Designing a nanobody against an acylphosphatase from Verrucomicrobiota

Target acylphosphatase: MKAVQVFYEGRVQGVGFRYSVRQIAKGFNVTGWVRNLADGRVELQVSGEAEEVSAFLEGIRQSDLGSLIKKESENALATPPDSRCATGGGFGRDQSARQQ

Starting nanobody (numbered sequentially, as is the target): QVQLQESGGGVVGPGGSLRLACAFSGRTSNIWSIAWFRQTPGEERDFVAAIAWSDDSPSYGDFVEGRFTITRDNAKNTVNLQMNFLKPEDTADYYCAAFLKYGRIQFSLYWGQGTQVTVSS

Co-folded model of the target and the binder:
Amino acid sequence: MKAVQVFYEGRVQGVGFRYSVRQIAKGFNVTGWVRNLADGRVELQVSGEAEEVSAFLEGIRQSDLGSLIKKESENALATPPDSRCATGGGFGRDQSARQQ
Amino acid sequence: QVQLQESGGGVVGPGGSLRLACAFSGRTSNIWSIAWFRQTPGEERDFVAAIAWSDDSPSYGDFVEGRFTITRDNAKNTVNLQMNFLKPEDTADYYCAAFLKYGRIQFSLYWGQGTQVTVSS
Repeated sequence: MKAVQVFYEGRVQGVGFRYSVRQIAKGFNVTGWVRNLADGRVELQVSGEAEEVSAFLEGIRQSDLGSLIKKESENALATPPDSRCATGGGFGRDQSARQQ
Repeated sequence: QVQLQESGGGVVGPGGSLRLACAFSGRTSNIWSIAWFRQTPGEERDFVAAIAWSDDSPSYGDFVEGRFTITRDNAKNTVNLQMNFLKPEDTADYYCAAFLKYGRIQFSLYWGQGTQVTVSS
């Protein structure tokens, strides 16, 4: 019952960041998507039980990705994200036909 | 730690095919996923394909457009990328990557050395 939007700044594009986030997400009961932004940031939107969301976000920070993140900005979302992201960056139970 | 060795790169004409192999060895018990990426000089690495260890499900980058197939060969300890209908735009260094899971929140990403694919007339 927690939905958040997170922006990542740093060396976060072109380094396997989105792939890694989606692989990490498979280990948690969370739903959402991840995408590159044109300004060089990565946007993550994720929802699930508060403990699952918190552990998932910590998993990103504890991975090799954590050293590449210079800034992380979190915002609450009023509406949970739809895992059917247009760019194929989705994860969670609503992505039975998706890659990742 | 895990070791990754790519092979199968080379030179091929447009419309041709190549099969890349990523041999994984060493500490392999924590592999969660293996993926292929590609990179042209001066550009960032682009996601090509991945296979999940949990269910062997594949995923592909949008530019693949059904031309590539990723498979896991448990007998040879390889992850293979079959590339068909190759275009000059597919010219790049292709890298194998392994995503390892040690605990609930402990992950690592390892890269191979790369293998060159050149598509030219």

All structures here are computer models, and the effects on binding are estimates that no experiment has tested.

1. S33D/Q106R is expected to reduce affinity. In CDR1 of the starting nanobody, Ser33 rests against target Tyr19 and Gln23 and hydrogen-bonds to Tyr19 through both backbone and side chain. Asp33 keeps just one hydrogen bond, and neighboring Trp32 loses its bond to the target's Gln23 backbone. Position 106, in CDR3, makes no steady contact with either side chain. Aspartate is the likelier cause, though the pair cannot be separated. The starting design remains the incumbent, the best so far.

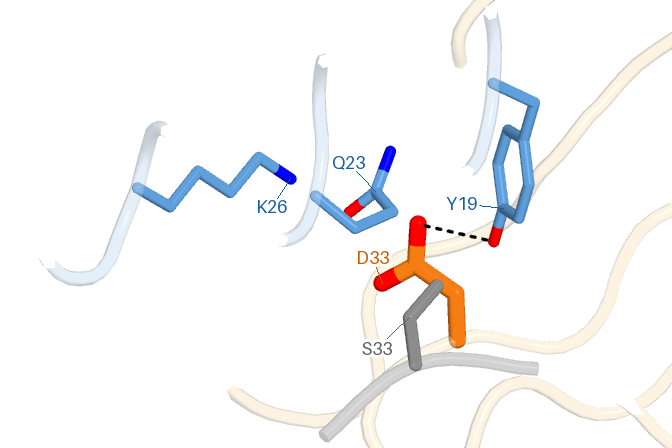
S33D beside target Tyr19, Gln23 and Lys26, with the old side chain gray, the new one orange and target residues blue. In every panel, a dashed line is a polar contact in that particular model; only those that persist from model to model count as bonds in the text.

2. S33L is predicted to diminish binding sharply. The mutant cannot be placed on the target with confidence, so there are no new contacts to read. Leucine is larger than serine and has no hydroxyl to offer target Tyr19, which suggests that this spot suits a small polar residue.

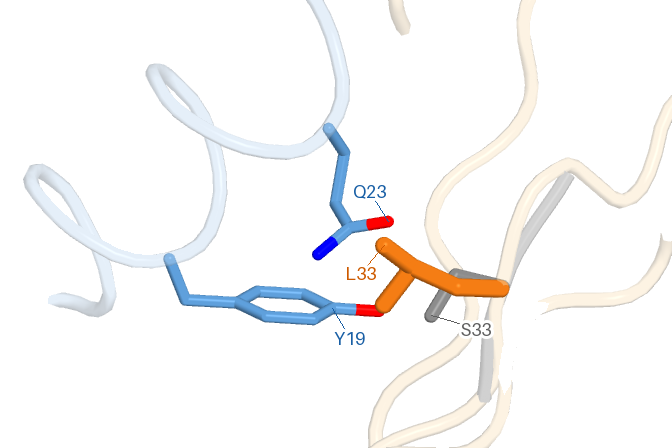
S33L overlaid on the earlier design's pose, with target Tyr19 and Gln23.

3. With I105V/F107V, the modelled interface deteriorates badly. In CDR3, Ile105 lies against target Phe28 and Gly59, while Phe107 spans Ile24, Phe28, Gly59 and Ser63. Val105 reaches only Gly59, and Val107 only Ile24. Hydrogen bonds from binder Trp32 and Ser33 also disappear, and a new one from framework Glu44 to target Asn36 does not compensate. Together, the valines seem too short to cover this largely hydrophobic patch.

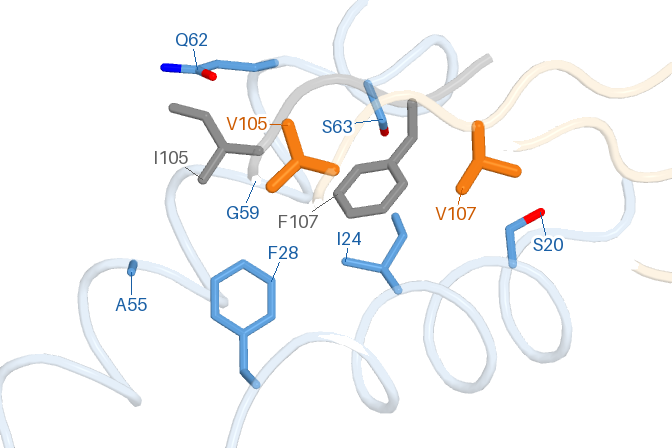
I105V/F107V among target Ile24, Phe28, Gly59 and Ser63.

4. F107L alone is a much poorer predicted binder. Leu107 touches target Ser20 and Ile24 and forms a backbone hydrogen bond with Asp64, but gives up Phe28, Gly59 and Ser63. The same CDR1 hydrogen bonds are lost as in the previous mutant. Hydrophobicity by itself is evidently insufficient: the broad, flat ring probably bridges the target's helices in a way that leucine cannot.

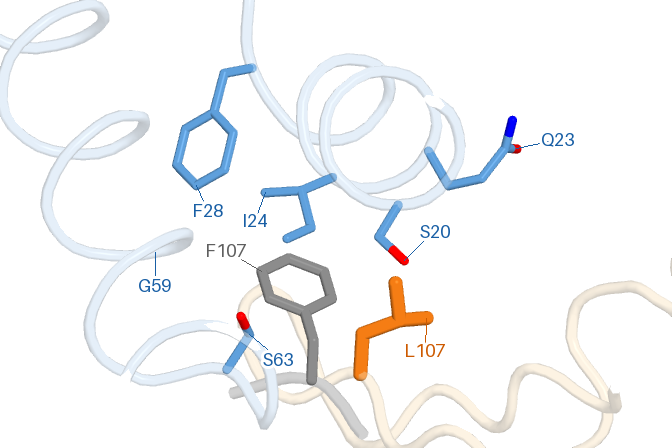
F107L with target Ser20, Ile24, Phe28, Gly59 and Ser63.

5. A35Y is expected to enhance affinity. Ala35, in CDR1, only touches target Tyr19; tyrosine keeps that contact and adds a hydrogen bond to Ser20. The nanobody shifts, so that framework Phe47 forms a backbone hydrogen bond with target Gly14 and meets Val15, while Glu44 reaches target Arg11. Binder Ser33 and Phe37 give up some contacts. The gain may owe as much to the new seating as to the hydroxyl. This mutant becomes the incumbent.

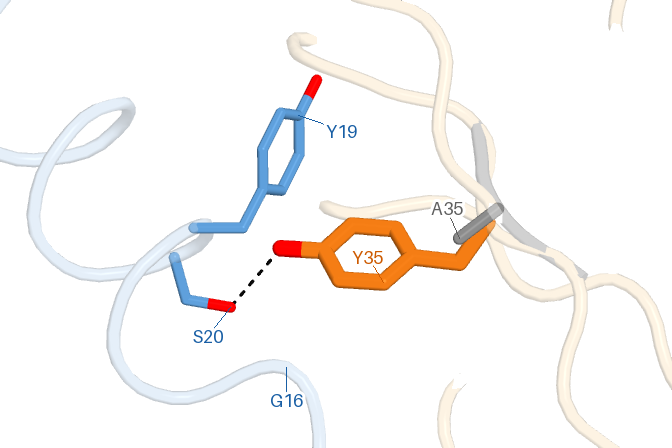
A35Y near target Gly16, Tyr19 and Ser20, with the old binder overlaid on the new pose.

6. A50M is expected to hurt considerably. Ala50, in CDR2, sits against target Tyr19, whereas methionine contacts Gln23 instead. Binder Ser33 and Tyr35 lose their hold on Tyr19 as well. The likely explanation is crowding: alanine leaves room for the target's ring, and a long side chain disturbs the whole group of residues around it.

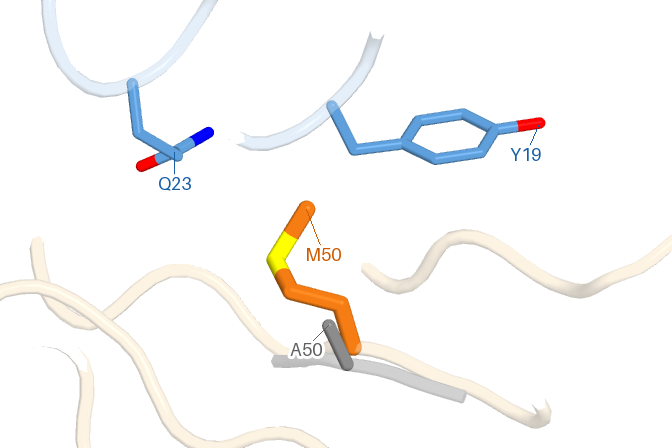
A50M next to target Tyr19 and Gln23.

7. F99Y is predicted to diminish binding greatly. Phe99, in CDR3, lies against target Gln23 and Ile24, but Tyr99 only grazes Ile24 and Ser63. Binder Ile105 also loses contact with target Ala55 and Gln62. The only chemical difference is a hydroxyl, which presumably finds neither room nor a good partner and displaces the ring.

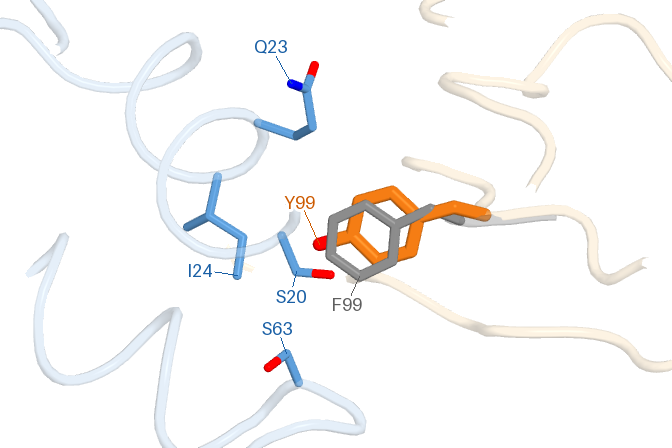
F99Y with target Ser20, Gln23, Ile24 and Ser63.

8. K101R is a better predicted binder. Lys101, in CDR3, has no lasting contact with the target, while arginine hydrogen-bonds to the backbone of target Gly27. The charge is unchanged, so the benefit plausibly comes from the guanidinium group, whose several donors suit exposed carbonyls near a helix end. Binder Ser33 loses its hydrogen bond to target Tyr19 and Phe107 slips off Ser63, yet this mutant takes over as the incumbent, carrying A35Y with it.

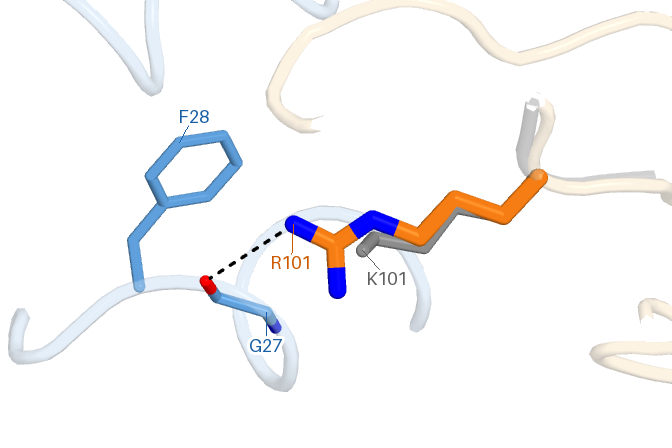
K101R beside target Gly27 and Phe28.

9. The double substitution W32Q/P58T is expected to reduce affinity. Trp32 covers target Gln23, Lys26 and Gly27; glutamine exchanges that broad contact for hydrogen bonds to the backbone and side chain of Gln23. Position 58, in CDR2, has no steady contact before or after. Binder Arg101 moves from target Gly27 to the Gln23 and Ile24 backbone, and Phe47 leaves Tyr19. Lost packing could be responsible, or the loss of proline's rigidity; this mutant cannot distinguish them.

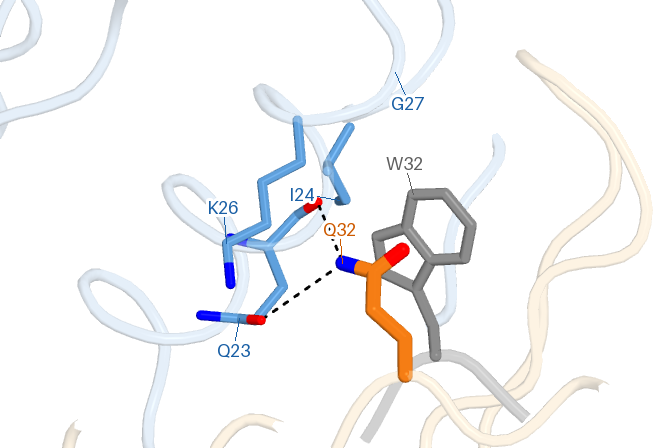
W32Q with target Gln23, Ile24, Lys26 and Gly27.

10. Under Y35N, the modelled interface deteriorates severely. Asparagine scarcely reaches target Tyr19 and makes no hydrogen bond to Ser20. Binder Phe47 loses the contacts with target Gly14 and Val15 that arrived with Tyr35, and a new salt bridge from framework Asp62 to target Arg18 does not make up for it. A short polar group appears to be a poor substitute for the ring.

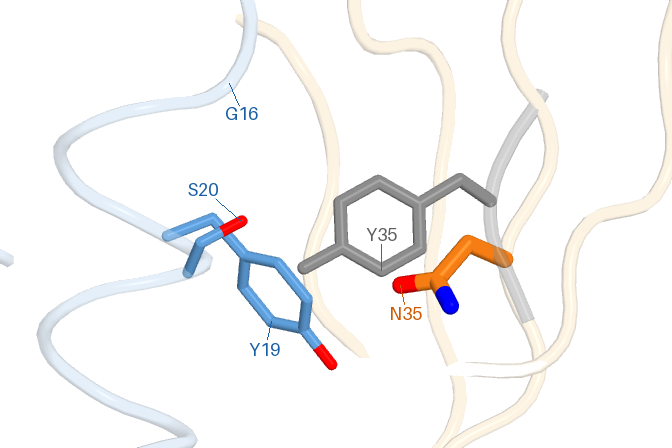
Y35N near target Gly16, Tyr19 and Ser20.

11. R104E/F107R is a far poorer predicted binder, with no reliable placement on the target. In the incumbent's CDR3, Arg104 leans on target Phe28 and forms a salt bridge with Glu52, while Phe107 covers Ile24 and Phe28. Glutamate would face a like charge, and arginine would bring a charge onto hydrophobic surface. Either could be enough.

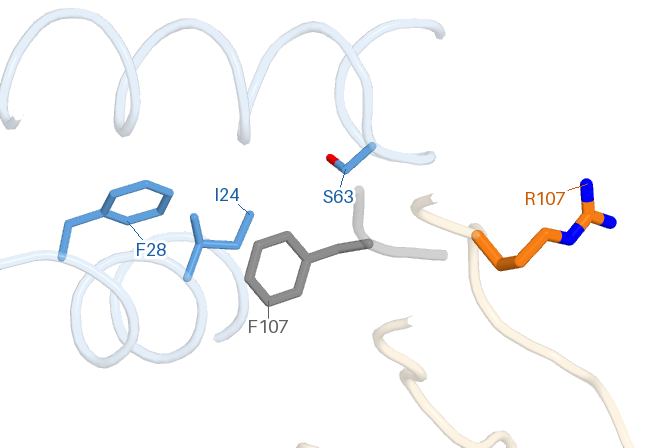
F107R overlaid on the earlier design's pose, with target Ile24, Phe28 and Ser63.

12. S59R is expected to hurt a great deal, and again the model finds no convincing arrangement. Binder Ser59, in CDR2, touches target Tyr19. Arginine is probably too bulky for that space, and its charge may be unwelcome near target Arg18.

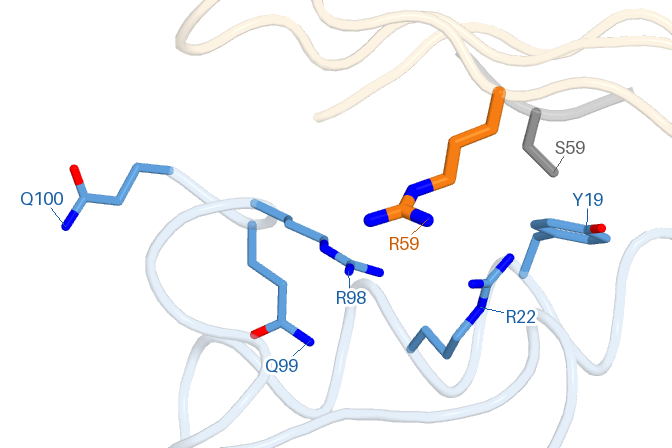
S59R with target Tyr19, Arg22 and the terminal residues Arg98, Gln99 and Gln100.

13. A50I is predicted to diminish binding, though less than A50M did. Like methionine, isoleucine trades target Tyr19 for Gln23. Binder Ser33, Tyr35 and Ala52 all lose contacts with Tyr19, while Asp55 gains a salt bridge to target Lys26. Two differently shaped side chains now cause similar disruption, which points to size as the problem at position 50.

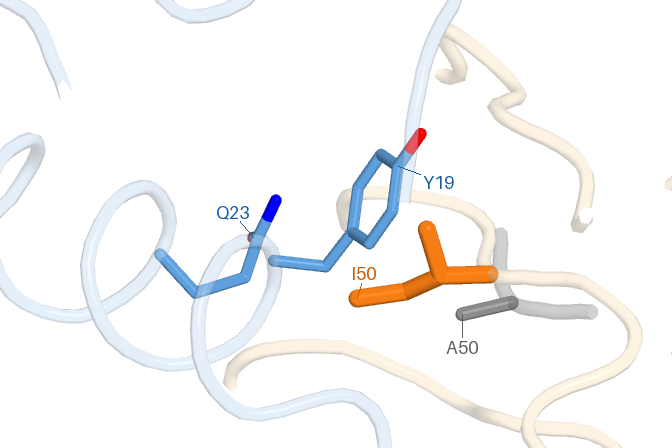
A50I next to target Tyr19 and Gln23.

14. R104Q/F107T is expected to reduce affinity drastically, and no trustworthy complex emerges. Glutamine cannot form a salt bridge with target Glu52, and threonine is too small to replace the ring over Ile24 and Phe28. Since F107L was very damaging by itself, the change at 107 may suffice here, leaving the separate worth of Arg104 uncertain.

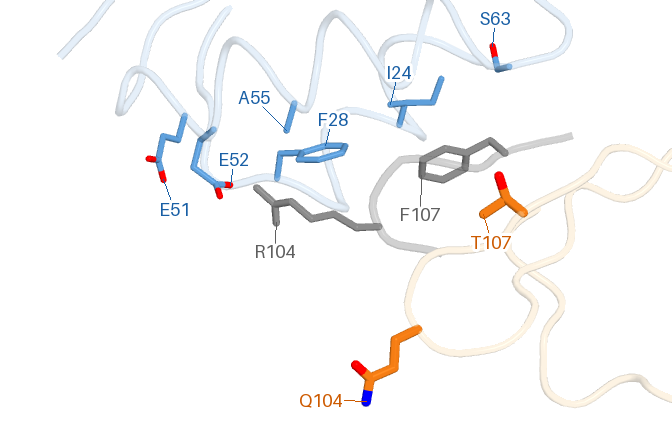
R104Q/F107T overlaid on the earlier design's pose, with target Ile24, Phe28, Glu52 and Ser63.

15. F99D makes a much poorer predicted binder. Aspartate loses target Ile24 and only brushes Gln23, and binder Ile105 again leaves target Ala55 and Gln62. New polar contacts elsewhere, including a salt bridge from framework Asp46 to target Arg11, do not rescue it. Taken with F99Y, this suggests that position 99 needs a nonpolar ring.

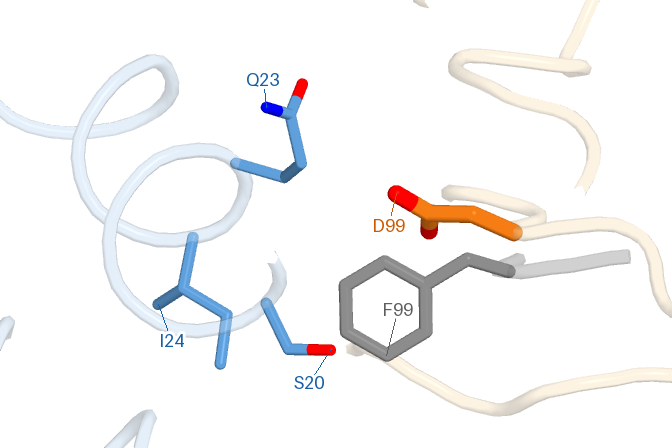
F99D with target Ser20, Gln23 and Ile24.

16. W32Q/S59G is predicted to boost binding. Gln32 gives up tryptophan's contacts with target Lys26 and Gly27, but rests against Gln23 and hydrogen-bonds to its backbone. Binder Gly59 hardly meets target Tyr19, and Ser33 and Phe47 lose contact with that ring. In exchange, the backbone of binder Ser57 bonds to Tyr19, Asp62 pairs with target Arg18, and Arg101 trades its Gly27 bond for one to the Gln23 backbone. Glycine may let CDR2 settle more closely, but W32Q has now appeared with opposite outcomes and neither substitution is tested alone. Both enter the new incumbent.

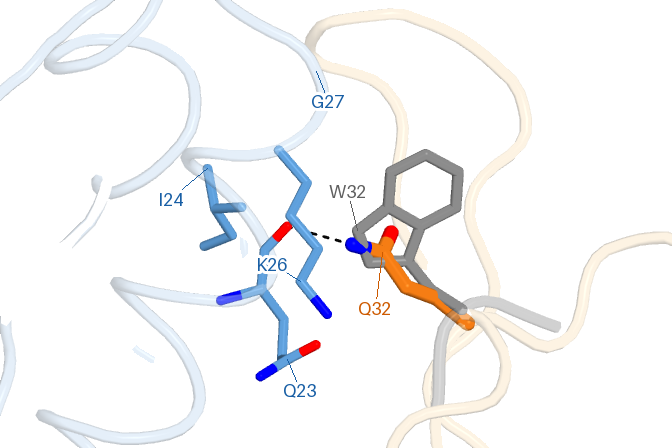
W32Q beside target Gln23, Ile24, Lys26 and Gly27.

17. Q32L/Y35A is expected to leave affinity about the same. Leu32 still touches target Gln23 but cannot make glutamine's hydrogen bond, and Ala35 has no steady contact. Binder Arg101 loses its bonds to the target backbone, while Phe99 gains target Ser20 and Ile105 gains Ala55. The contacts do not readily explain the tie, although the added packing may offset the losses. Tyr35 is therefore dispensable in at least one setting. The incumbent stays.

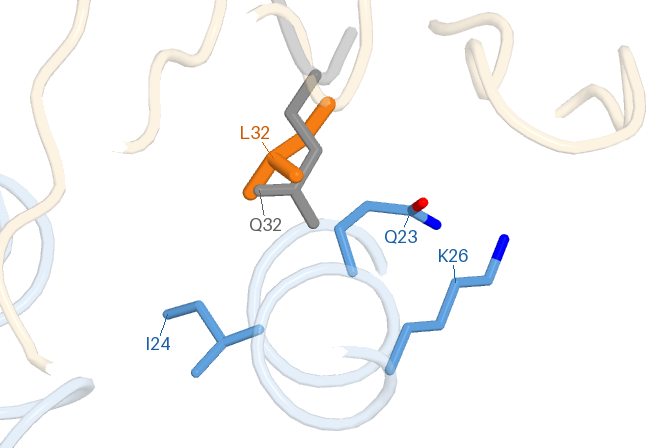
Q32L with target Gln23, Ile24 and Lys26.

18. With G59F, the modelled interface deteriorates. Phenylalanine makes the contact with target Tyr19 that glycine nearly lacks, and binder Ser33 regains that ring too. However, CDR2 loses the hydrogen bonds from Ser57 to target Tyr19 and from Ser54 to Lys26, and Gln32 no longer rests on Gln23. As with S59R, bulk here seems to obstruct the surrounding loop.

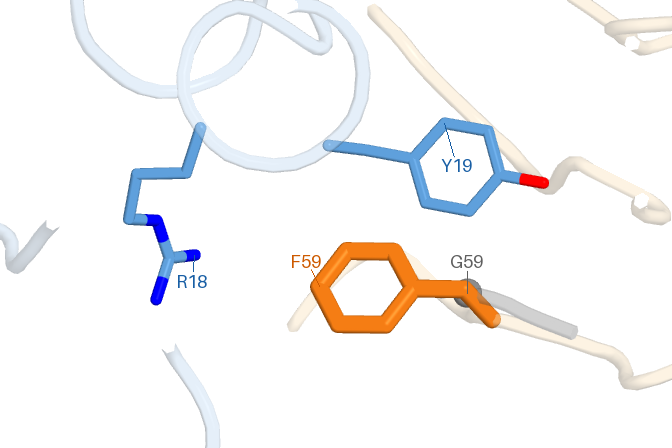
G59F near target Arg18 and Tyr19.

The best design overall is mutant 16, which carries W32Q/A35Y/S59G/K101R. It is a far better predicted binder than the starting nanobody, and its interface is modelled with confidence.

Final nanobody: QVQLQESGGGVVGPGGSLRLACAFSGRTSNIQSIYWFRQTPGEERDFVAAIAWSDDSPGYGDFVEGRFTITRDNAKNTVNLQMNFLKPEDTADYYCAAFLRYGRIQFSLYWGQGTQVTVSS

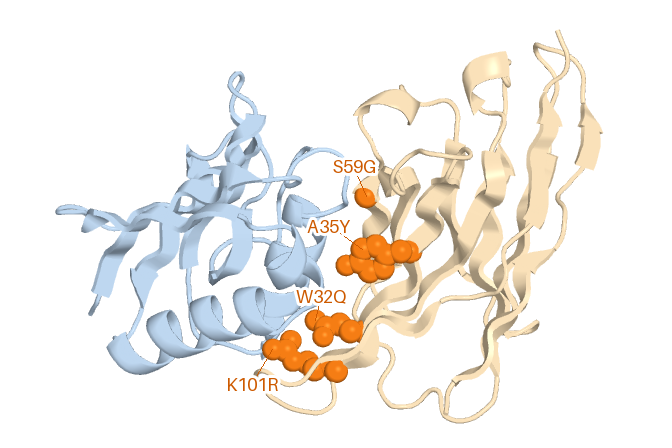
The final complex, with the target pale blue, the binder pale orange and side chains that differ from the start shown as orange spheres.

Around target Tyr19, the predictions favor leaving room. Binder position 50 does best as alanine and position 59 as glycine, which lets CDR2 reach the ring through backbone hydrogen bonds from Ala52 and Ser57. Serine is preferred to the alternatives tried at 33. Tyrosine at 35 contacts both Tyr19 and Ser20, although alanine is tolerated alongside Leu32.

On the patch around target Ile24, Phe28 and Gly59, the predictions favor large nonpolar side chains: phenylalanine at binder positions 99 and 107, supported by Ile105. Polar contacts surround this patch. Binder Arg101 and Gln32 bond to the target's helix backbone around Gln23, and Arg104, Asp55 and Asp62 pair with target Glu52, Lys26 and Arg18, respectively. Of these, only Arg101 is supported by a single substitution. Framework Glu44, Arg45 and Phe47 hold the target loop from Arg11 to Gly16.

The models argue against bulk at 50 or 59, leucine at 33, asparagine at 35, added polarity at 99 and replacing the ring at 107. They also warn that a new hydrogen bond or salt bridge seldom pays for disturbed packing at these sites.